Tuning a minibinder against a bacterial acyl-CoA thioesterase

Our target is an acyl-CoA thioesterase from an Acidobacteriota bacterium, or possibly one domain of it: MGIAWHGEYLAWFEVGRTDLLRGCGCTYRELEAQGLRLPVIEVQARFLRPALYDDVLEILTRLGSLGGARVSFEYAVHRPGTEGPLATGSTSHAAVDLEGRPRRIPDELRRRLA

Our starting design is a minibinder of 79 residues: MILRWRTTFTHDGTRVIIDVEVPLVNGEVDPELVAATFMQRIDPGRTITVREFDPERGRLVFDVETDDGIVTLVAVLQQ

This is the structural model for those sequences.
């Protein structure tokens, strides 16, 4: 792969969604122990304003959509004290088993995310 | 006036969609500024060459030099 996406925002998106899941009572380790992985299949980012060097940023994360075998999360990146986000984005995830085969999102996870 | 541009590419099996907002320069689209704005967010410091620019269709094609060779990106003007 030729482009090395320097993914500070991708890493920050991951932190935000990990925090959201933890707040709903689950972690990726627990999901994996139940035979579920949620790999990212699509990332969208819209860059609105440049970040300044050494900015302190907040990543706000919420559930986007929740289907039978897909889930998405939405993100907004803010610098405290400014109006509007510096960037917005989303990630879409496929539910797979430990062998990477498609599976449905378990009802328990659906209830925790709702 | 500020216009929004989109490029899409694949990174490690993941589809990536990037939008940037780029101001006009003297009332016109500056294709080199558009390409540079994308690359500042995607992989800063790469050499960029604009290959094609079609202002009527709002389409820009540019090459990026990477460690593994040349990657061509297409940027499309958004509403």
């Amino acid at each position: 792969m030729g482009i090395a996406w320097h993914g500070e925002y991708l890493a920050w998106f991951e932190v935000g969604r990990t925090d959201l899941l933890r707040g709903c009572g689950c972690t990726y380790r627990e999901l994996e122990a139940q035979g579920l992985r949620l790999p990212v299949i699509e990332v969208q980012a819209r860059f609105l304003r440049p970040a300044l060097y050494d900015d302190v940023l907040e990543i706000l994360t919420r559930l986007g959509s929740l289907g039978g075998a897909r889930v998405s999360f939405e993100y907004a990146v803010h610098r405290p004290g400014t109006e509007g986000p510096l960037a917005t984005g989303s990630t879409s995830h496929a539910a797979v088993d430990l062998e990477g085969r498609p599976r449905r999102i378990p009802d328990e996870l659906r209830r925790r995310l709702a | 006036m500020i216009l929004r541009w989109r490029t899409t590419f694949t990174h490690d099996g993941t589809r990536v969609i990037i939008d940037v907002e780029v101001p006009l320069v003297n009332g016109e689209v500056d294709p080199e500024l558009v390409a540079a704005t994308f690359m500042q967010r995607i992989d800063p410091g790469r050499t960029i060459t604009v290959r094609e620019f079609d202002p009527e269709r709002g389409r820009l094609v540019f090459d990026v030099e990477t460690d593994d060779g040349i990657v061509t990106l297409v940027a499309v003007l958004q509403q």

The site has two neighboring parts. One is a target strand running from I41 to F47, with which the binder's second strand pairs through backbone hydrogen bonds. The other is the target's N-terminal loop, including I3, W5 and H6, which meets the binder's sheet and the end of its helix. Every structure here is a computer model, and every effect on binding is calculated from such models rather than measured. Each mutant makes one change to the best design so far and is compared with it.

We begin with L73Q, in the binder's fifth strand, and predicted affinity holds level. Glutamine lies against target I3 just as leucine does. Nearby, binder F9 and D68 pick up contacts with the target's N-terminal loop while binder D43 and T66 lose theirs, so the shifts may simply cancel. We keep the leucine.

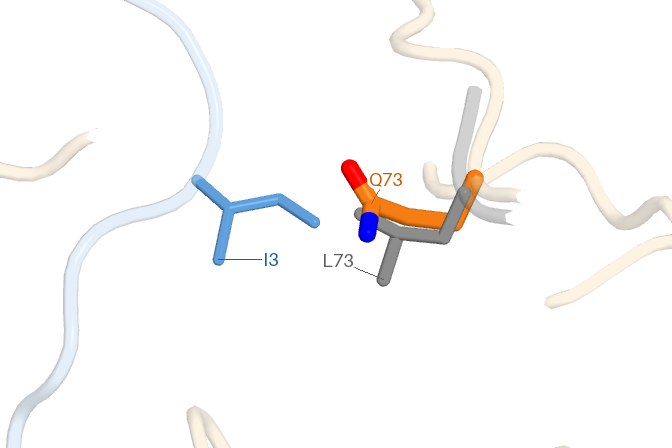
L73Q beside target I3, with the old side chain in gray, the new one in orange and the target in blue. Only one of the repeated predictions is pictured each time, with dashes for its possible hydrogen bonds; the description keeps to bonds found in a majority of the models.

I17Y, in the pairing strand, is predicted to weaken binding. Both side chains rest on target E42 and Q44, and the backbone bonds to target V43 and A45 survive. Binder R15, however, no longer lies against target E42. Perhaps the bulky ring disturbs that neighbor, though the contacts give only a thin explanation. Isoleucine stays.

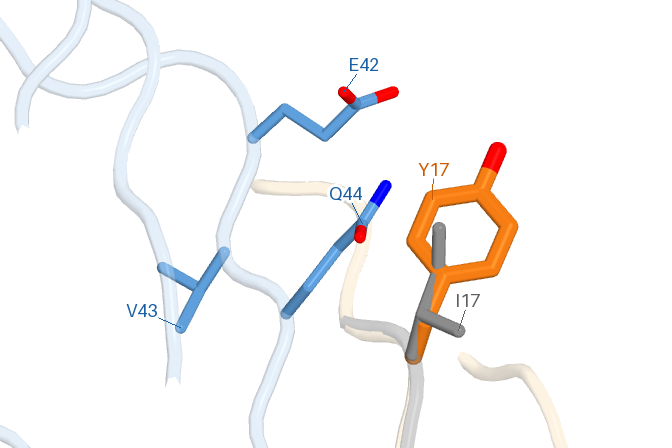
I17Y with target residues E42, V43 and Q44.

T10Y, in the first strand, makes no real difference to the prediction. Threonine only grazes target M1, and tyrosine finds no lasting partner at all. Binder D43 also gives up its hydrogen bond to the backbone of target A4, at no evident cost. We leave this change behind.

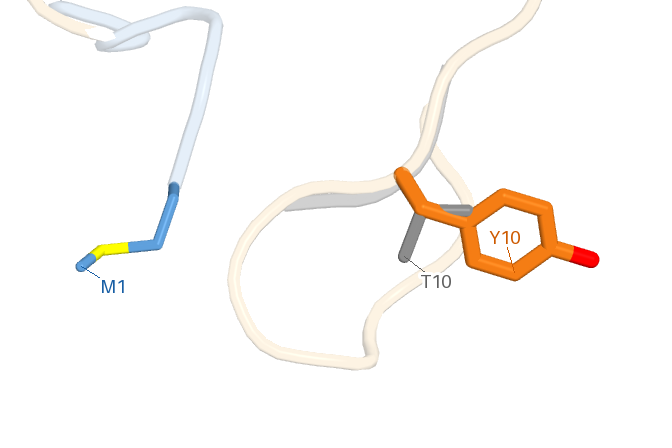
T10Y shown with target M1.

With R15K, computed binding is again about the same. Arginine forms a salt bridge with target E42. Lysine still touches that glutamate but lacks the bridge, and binder I17 loses contact with it. The backbone bonds to target I41 and V43 persist, which suggests that the strand can stay paired without this particular charge interaction. We continue with arginine.

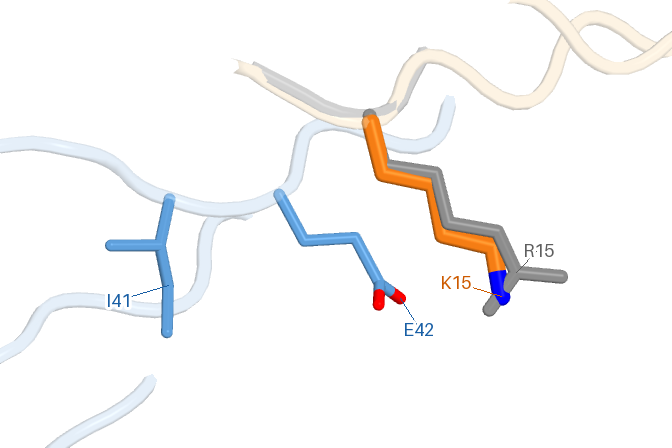
R15K alongside target I41 and E42.

Now we move to the binder's helix for R41Y, and predicted affinity rises. Arginine leans on target F47. Tyrosine meets both F47 and P50 of the target, and its backbone makes a hydrogen bond to target W5. A phenylalanine and a proline offer a nonpolar surface, which plausibly suits an aromatic ring better than a flexible, charged side chain. The gain comes even though binder D43 lets go of target A4, and binder T66 of target G2. We carry Y41 forward.

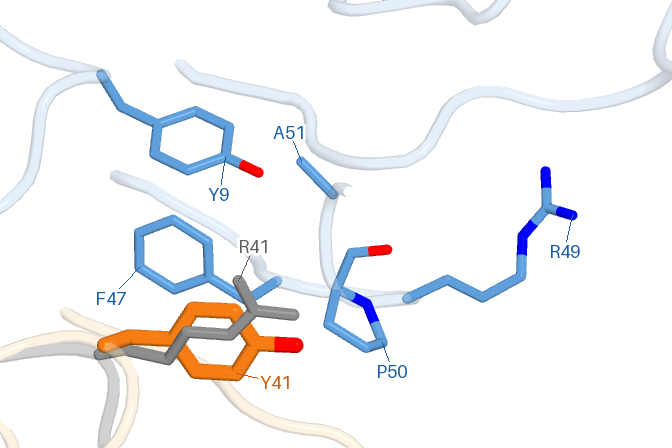
R41Y among target residues Y9, F47, R49, P50 and A51.

T14A, near the start of the pairing strand, is favored by the calculation. Threonine hydrogen-bonds to the backbone of target V40 and touches target I41 and E42. Alanine gives up that bond and sits against target V40 and I41. A polar group must shed water to enter an interface, so its hydrogen bond is not always a net benefit, and a lone methyl may fit this spot more comfortably. A14 joins Y41 in the best design so far.

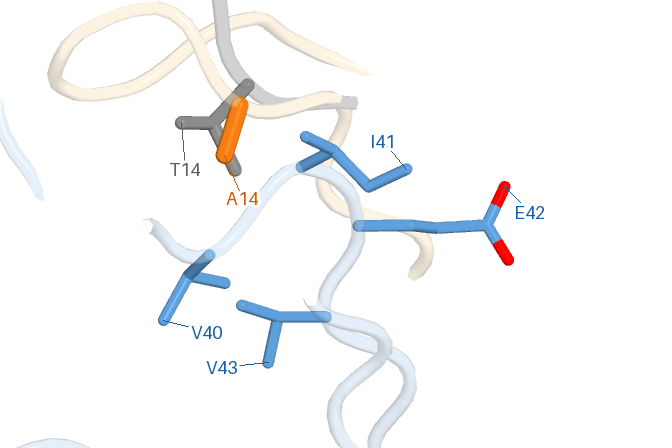
T14A beside target V40, I41, E42 and V43.

V71R, in the fifth strand, leaves predicted affinity essentially where it is. Valine just brushes target G2 and I3, whereas arginine stretches along target M1 and hydrogen-bonds to the backbone of G2. Binder L73 also comes against target I3. Chain ends are often mobile, which may be why extra contact there earns so little. Valine is retained.

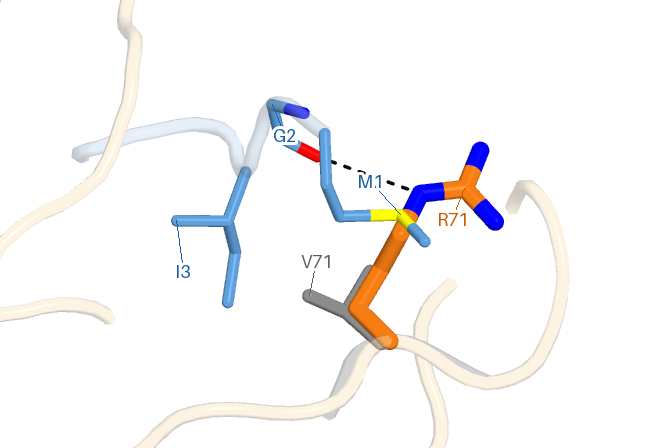
V71R with target M1, G2 and I3.

A14W brings a large predicted loss. Where alanine touches target V40 and I41, tryptophan keeps V40, leaves I41 and reaches target L10 and V43. Those are all hydrophobic partners, so the trouble is more likely shape than chemistry. The indole may be too big to fit where the two strands come together. We stay with alanine.

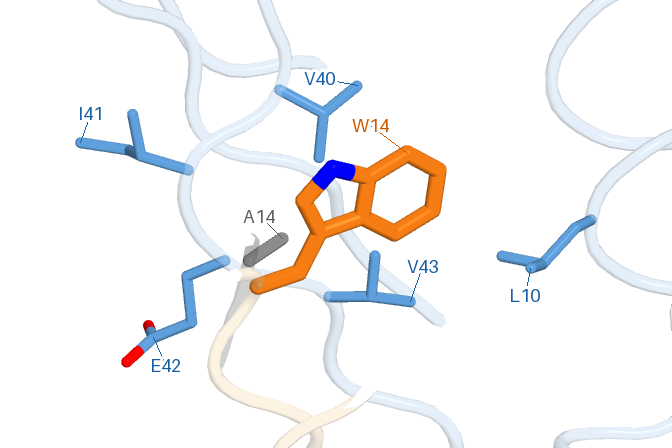
A14W amid target L10, V40, I41, E42 and V43.

Two residues along, V16I comes out neutral in the calculation. Valine contacts target W5, and isoleucine adds target V43, while binder D68 and V71 gain contacts with target M1 and I3, respectively. One extra carbon on a similarly branched side chain apparently alters the fit too little to matter, and the change is not kept.

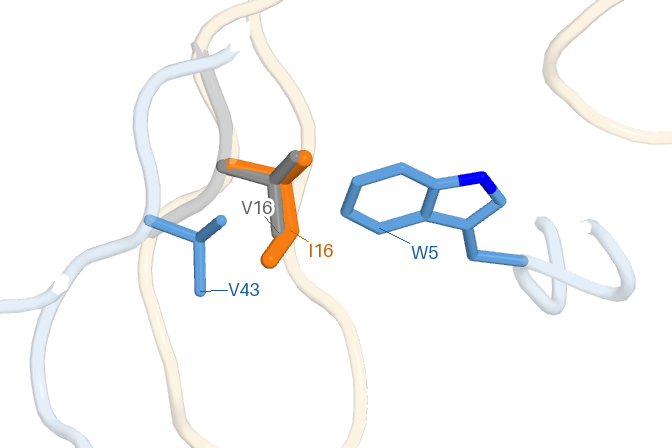
V16I with target W5 and V43.

For I17M, the prediction shows neither gain nor loss. Methionine preserves the backbone bonds to target V43 and A45 and the contact with target Q44, but drops the one with target E42. Binder V16 meanwhile picks up target V43. This position seems to accept a flexible nonpolar chain more readily than a tyrosine ring. Isoleucine remains.

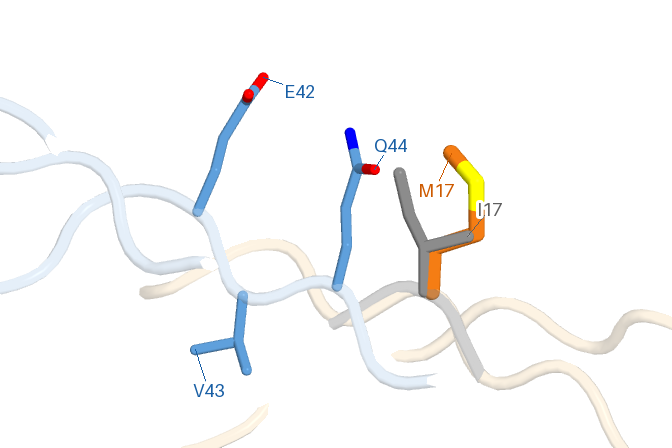
I17M next to target E42, V43 and Q44.

V16M is predicted to strengthen binding. Valine reaches only target W5, while methionine spans target W5, L10 and V43, bringing a loop, a helix and a strand into one hydrophobic cluster. Isoleucine also reaches V43 without a predicted benefit, so the longer, unbranched chain and its access to L10 are the likelier explanation. New hydrogen bonds elsewhere may contribute too, between the backbones of binder E21 and target F47, and between binder D43 and target H6. The best design so far now carries A14, M16 and Y41.

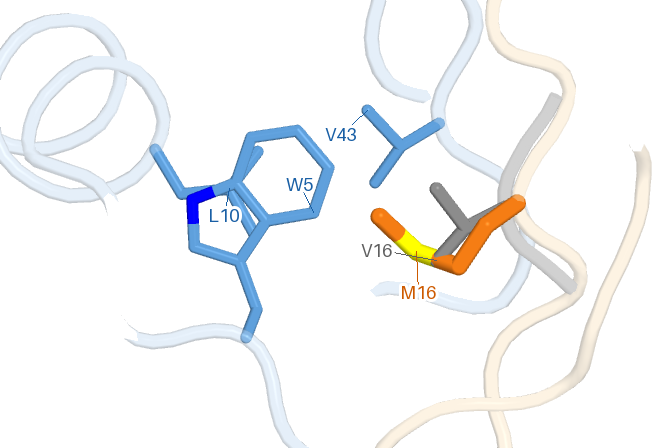
V16M among target W5, L10 and V43.

Back on the helix, with Y41F, predicted affinity falls. In the current design, tyrosine lies against target Y9 and F47. Phenylalanine keeps both and even adds target R49 and P50, but the hydrogen bond from binder D43 to target H6 disappears. The side chains differ only by a hydroxyl, so that group seems to matter, perhaps by influencing how the ring and the nearby loop settle. The contacts reveal no direct partner for it. We keep tyrosine.

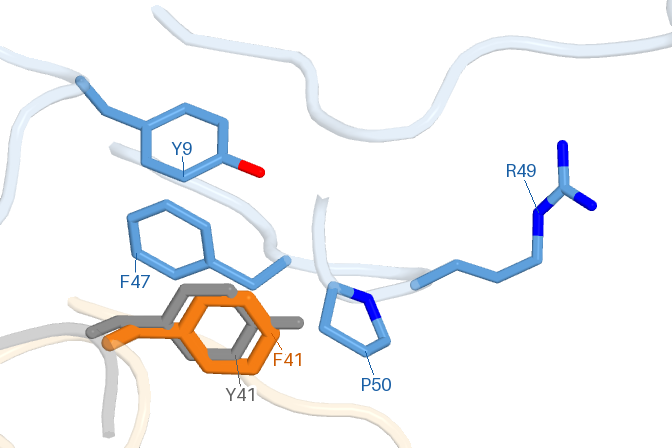
Y41F with target Y9, F47, R49 and P50.

F9A, in the first strand, is predicted to diminish binding sharply. The binder's phenylalanine covers target I3 and W5, and alanine holds no stable contact with the target. Binder Y41 gains target P50 and binder L73 gains target I3, without making up the difference. Removing the ring probably leaves a hole in the hydrophobic surface that receives the target's loop, and it may loosen the binder's own core as well. Phenylalanine stays.

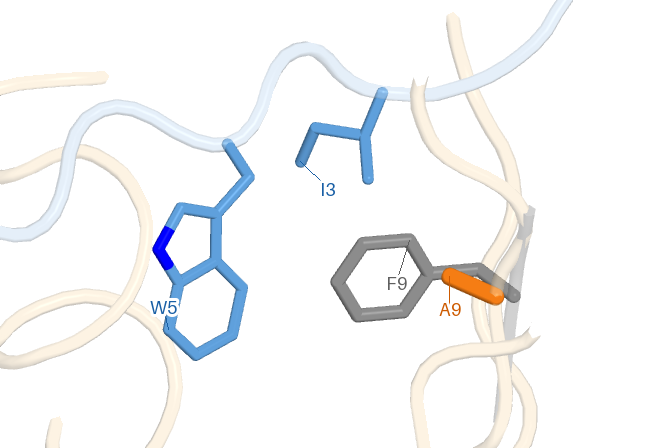
F9A beside target I3 and W5.

The calculation disfavors A14P. Proline touches target V40 and I41 just as alanine does, so the contacts do not explain the loss. Proline does lack a backbone NH and restricts the backbone's angles, either of which could be awkward at the entrance to a strand. Alanine keeps its place.

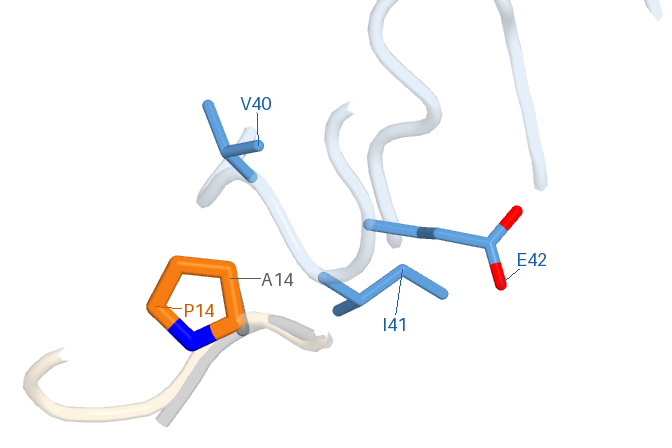
A14P alongside target V40, I41 and E42.

Farther down the pairing strand, D19E has no appreciable effect on predicted binding. Both acids lie along target R46 and make backbone bonds to target A45 and F47. The longer glutamate forms a salt bridge with R46, but binder E21 loses its own bridge to that arginine. It looks like an even exchange of partners, and we keep aspartate.

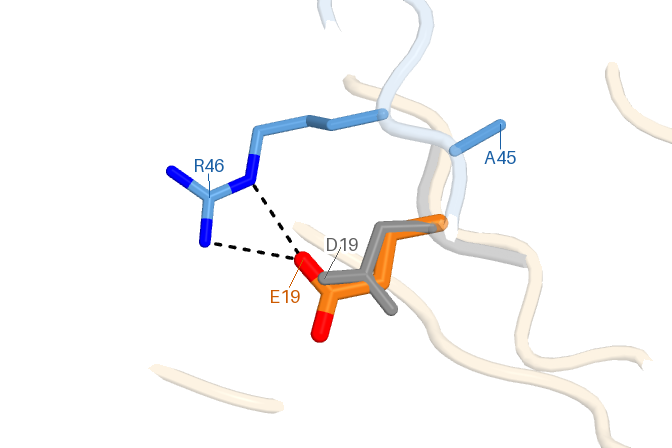
D19E with target A45 and R46.

At the same position, D19W also leaves computed affinity about level. Tryptophan spreads across target Q44 and R46 with the backbone pairing intact. Binder R4 loses contact with target R46, and binder H11 gains a hydrogen bond to the backbone of target I3. There appears to be room for a large side chain here and no particular need for a negative charge. The change is not carried forward.

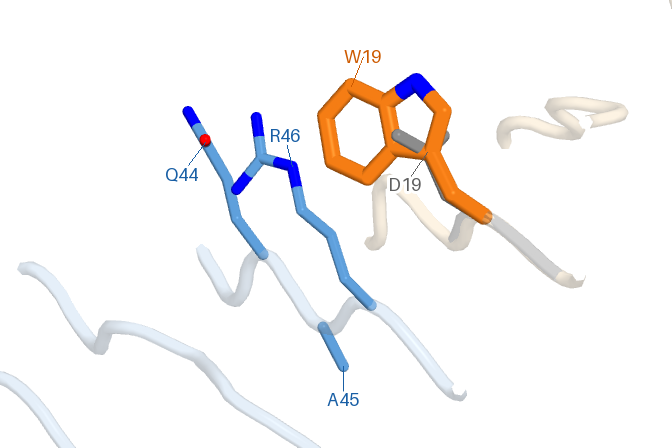
D19W next to target Q44, A45 and R46.

V64L, in the fourth strand, gives a predicted loss. Valine touches target I3, but leucine, although larger, has no persistent target contact, and binder D43 loses its hydrogen bond to target H6. Valine branches close to the backbone and suits strands well, so leucine's different shape may upset the seating of the target's loop. We hold on to valine.

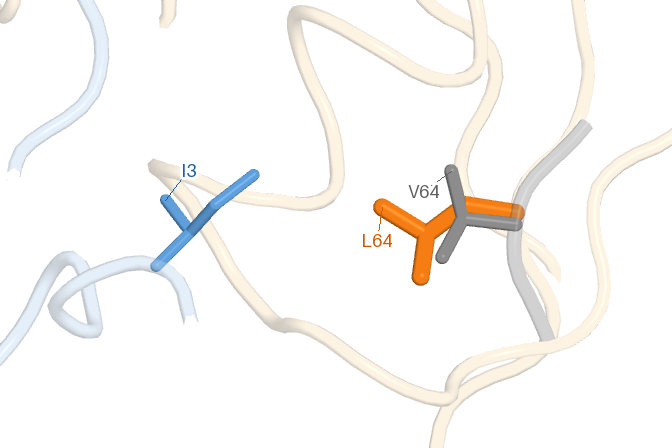
V64L shown with target I3.

Predicted affinity hardly moves with E21L. Glutamate's salt bridge to target R46 goes, while the backbone bond to target F47 and the contact with target L48 remain. Binder D19 takes over the bridge, and binder R6 ends up near the like charge of R46. As with D19E, the binder's acids seem able to stand in for each other. Glutamate stays.

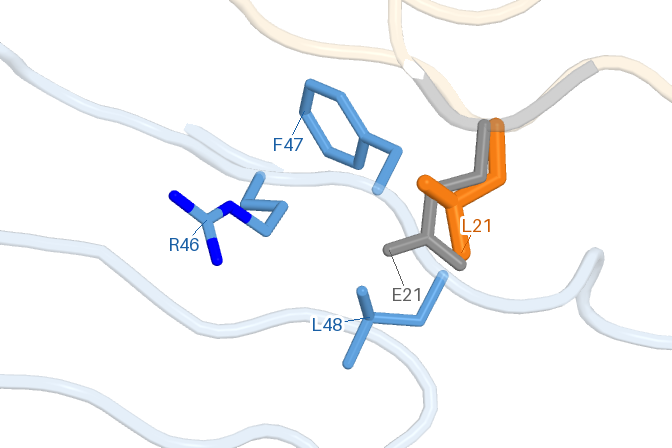
E21L beside target R46, F47 and L48.

Y41M is predicted to weaken binding. Methionine keeps tyrosine's contact with target F47 but trades target Y9 for W12, and the effects spread. Binder M16 and I18 shift from target W5 to Y9, binder H11 meets target L10, and binder F9 loses target I3. A flexible chain in place of the ring may let the hydrophobic cluster rearrange, loosening its hold on the target's loop. Tyrosine is retained.

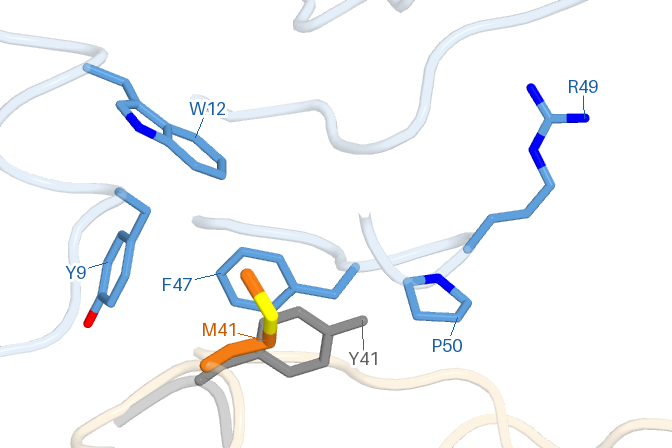
Y41M among target Y9, W12, F47, R49 and P50.

The best design overall combines T14A, V16M and R41Y. Its predicted binding is far better than that of the starting design, and its interface is modelled with confidence.

Here is its sequence: MILRWRTTFTHDGARMIIDVEVPLVNGEVDPELVAATFMQYIDPGRTITVREFDPERGRLVFDVETDDGIVTLVAVLQQ

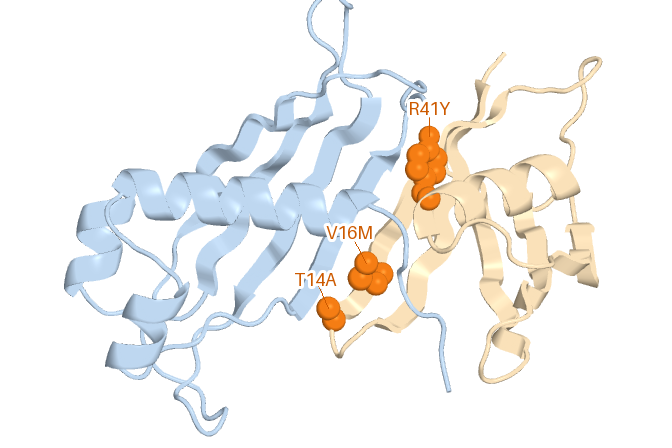
The whole final complex, with the target in pale blue, the binder in pale orange and the side chains changed by T14A, V16M and R41Y as orange spheres.

So what does this target want from a binder? In the models, the foundation is strand pairing, with the backbone of binder positions 15, 17, 19 and 21 bonded to target I41, V43, A45 and F47. The side chains at those binder positions are fairly forgiving. Removing the salt bridge to target E42 or swapping the partner of target R46 leaves predicted affinity about the same, as does extra contact at the very tip of the target's chain.

The predictions are more selective around the target's hydrophobic residues. They favor a small alanine at binder position 14, against target V40 and I41, and a long, flexible methionine at 16, reaching target W5, L10 and V43. They favor tyrosine, hydroxyl included, at binder position 41 beside target Y9 and F47. They also favor keeping the ring of binder F9 over target I3 and W5, with the compact binder V64 next to I3.

Above all, the predictions argue against putting a bulky tryptophan at binder position 14 or stripping the ring from position 9. They also disfavor proline at 14, tyrosine at 17, leucine at 64, and phenylalanine or methionine in place of the tyrosine at 41. The binder they favor keeps its strand paired and matches the size and shape of its side chains to the nonpolar patch around target I3, W5 and F47.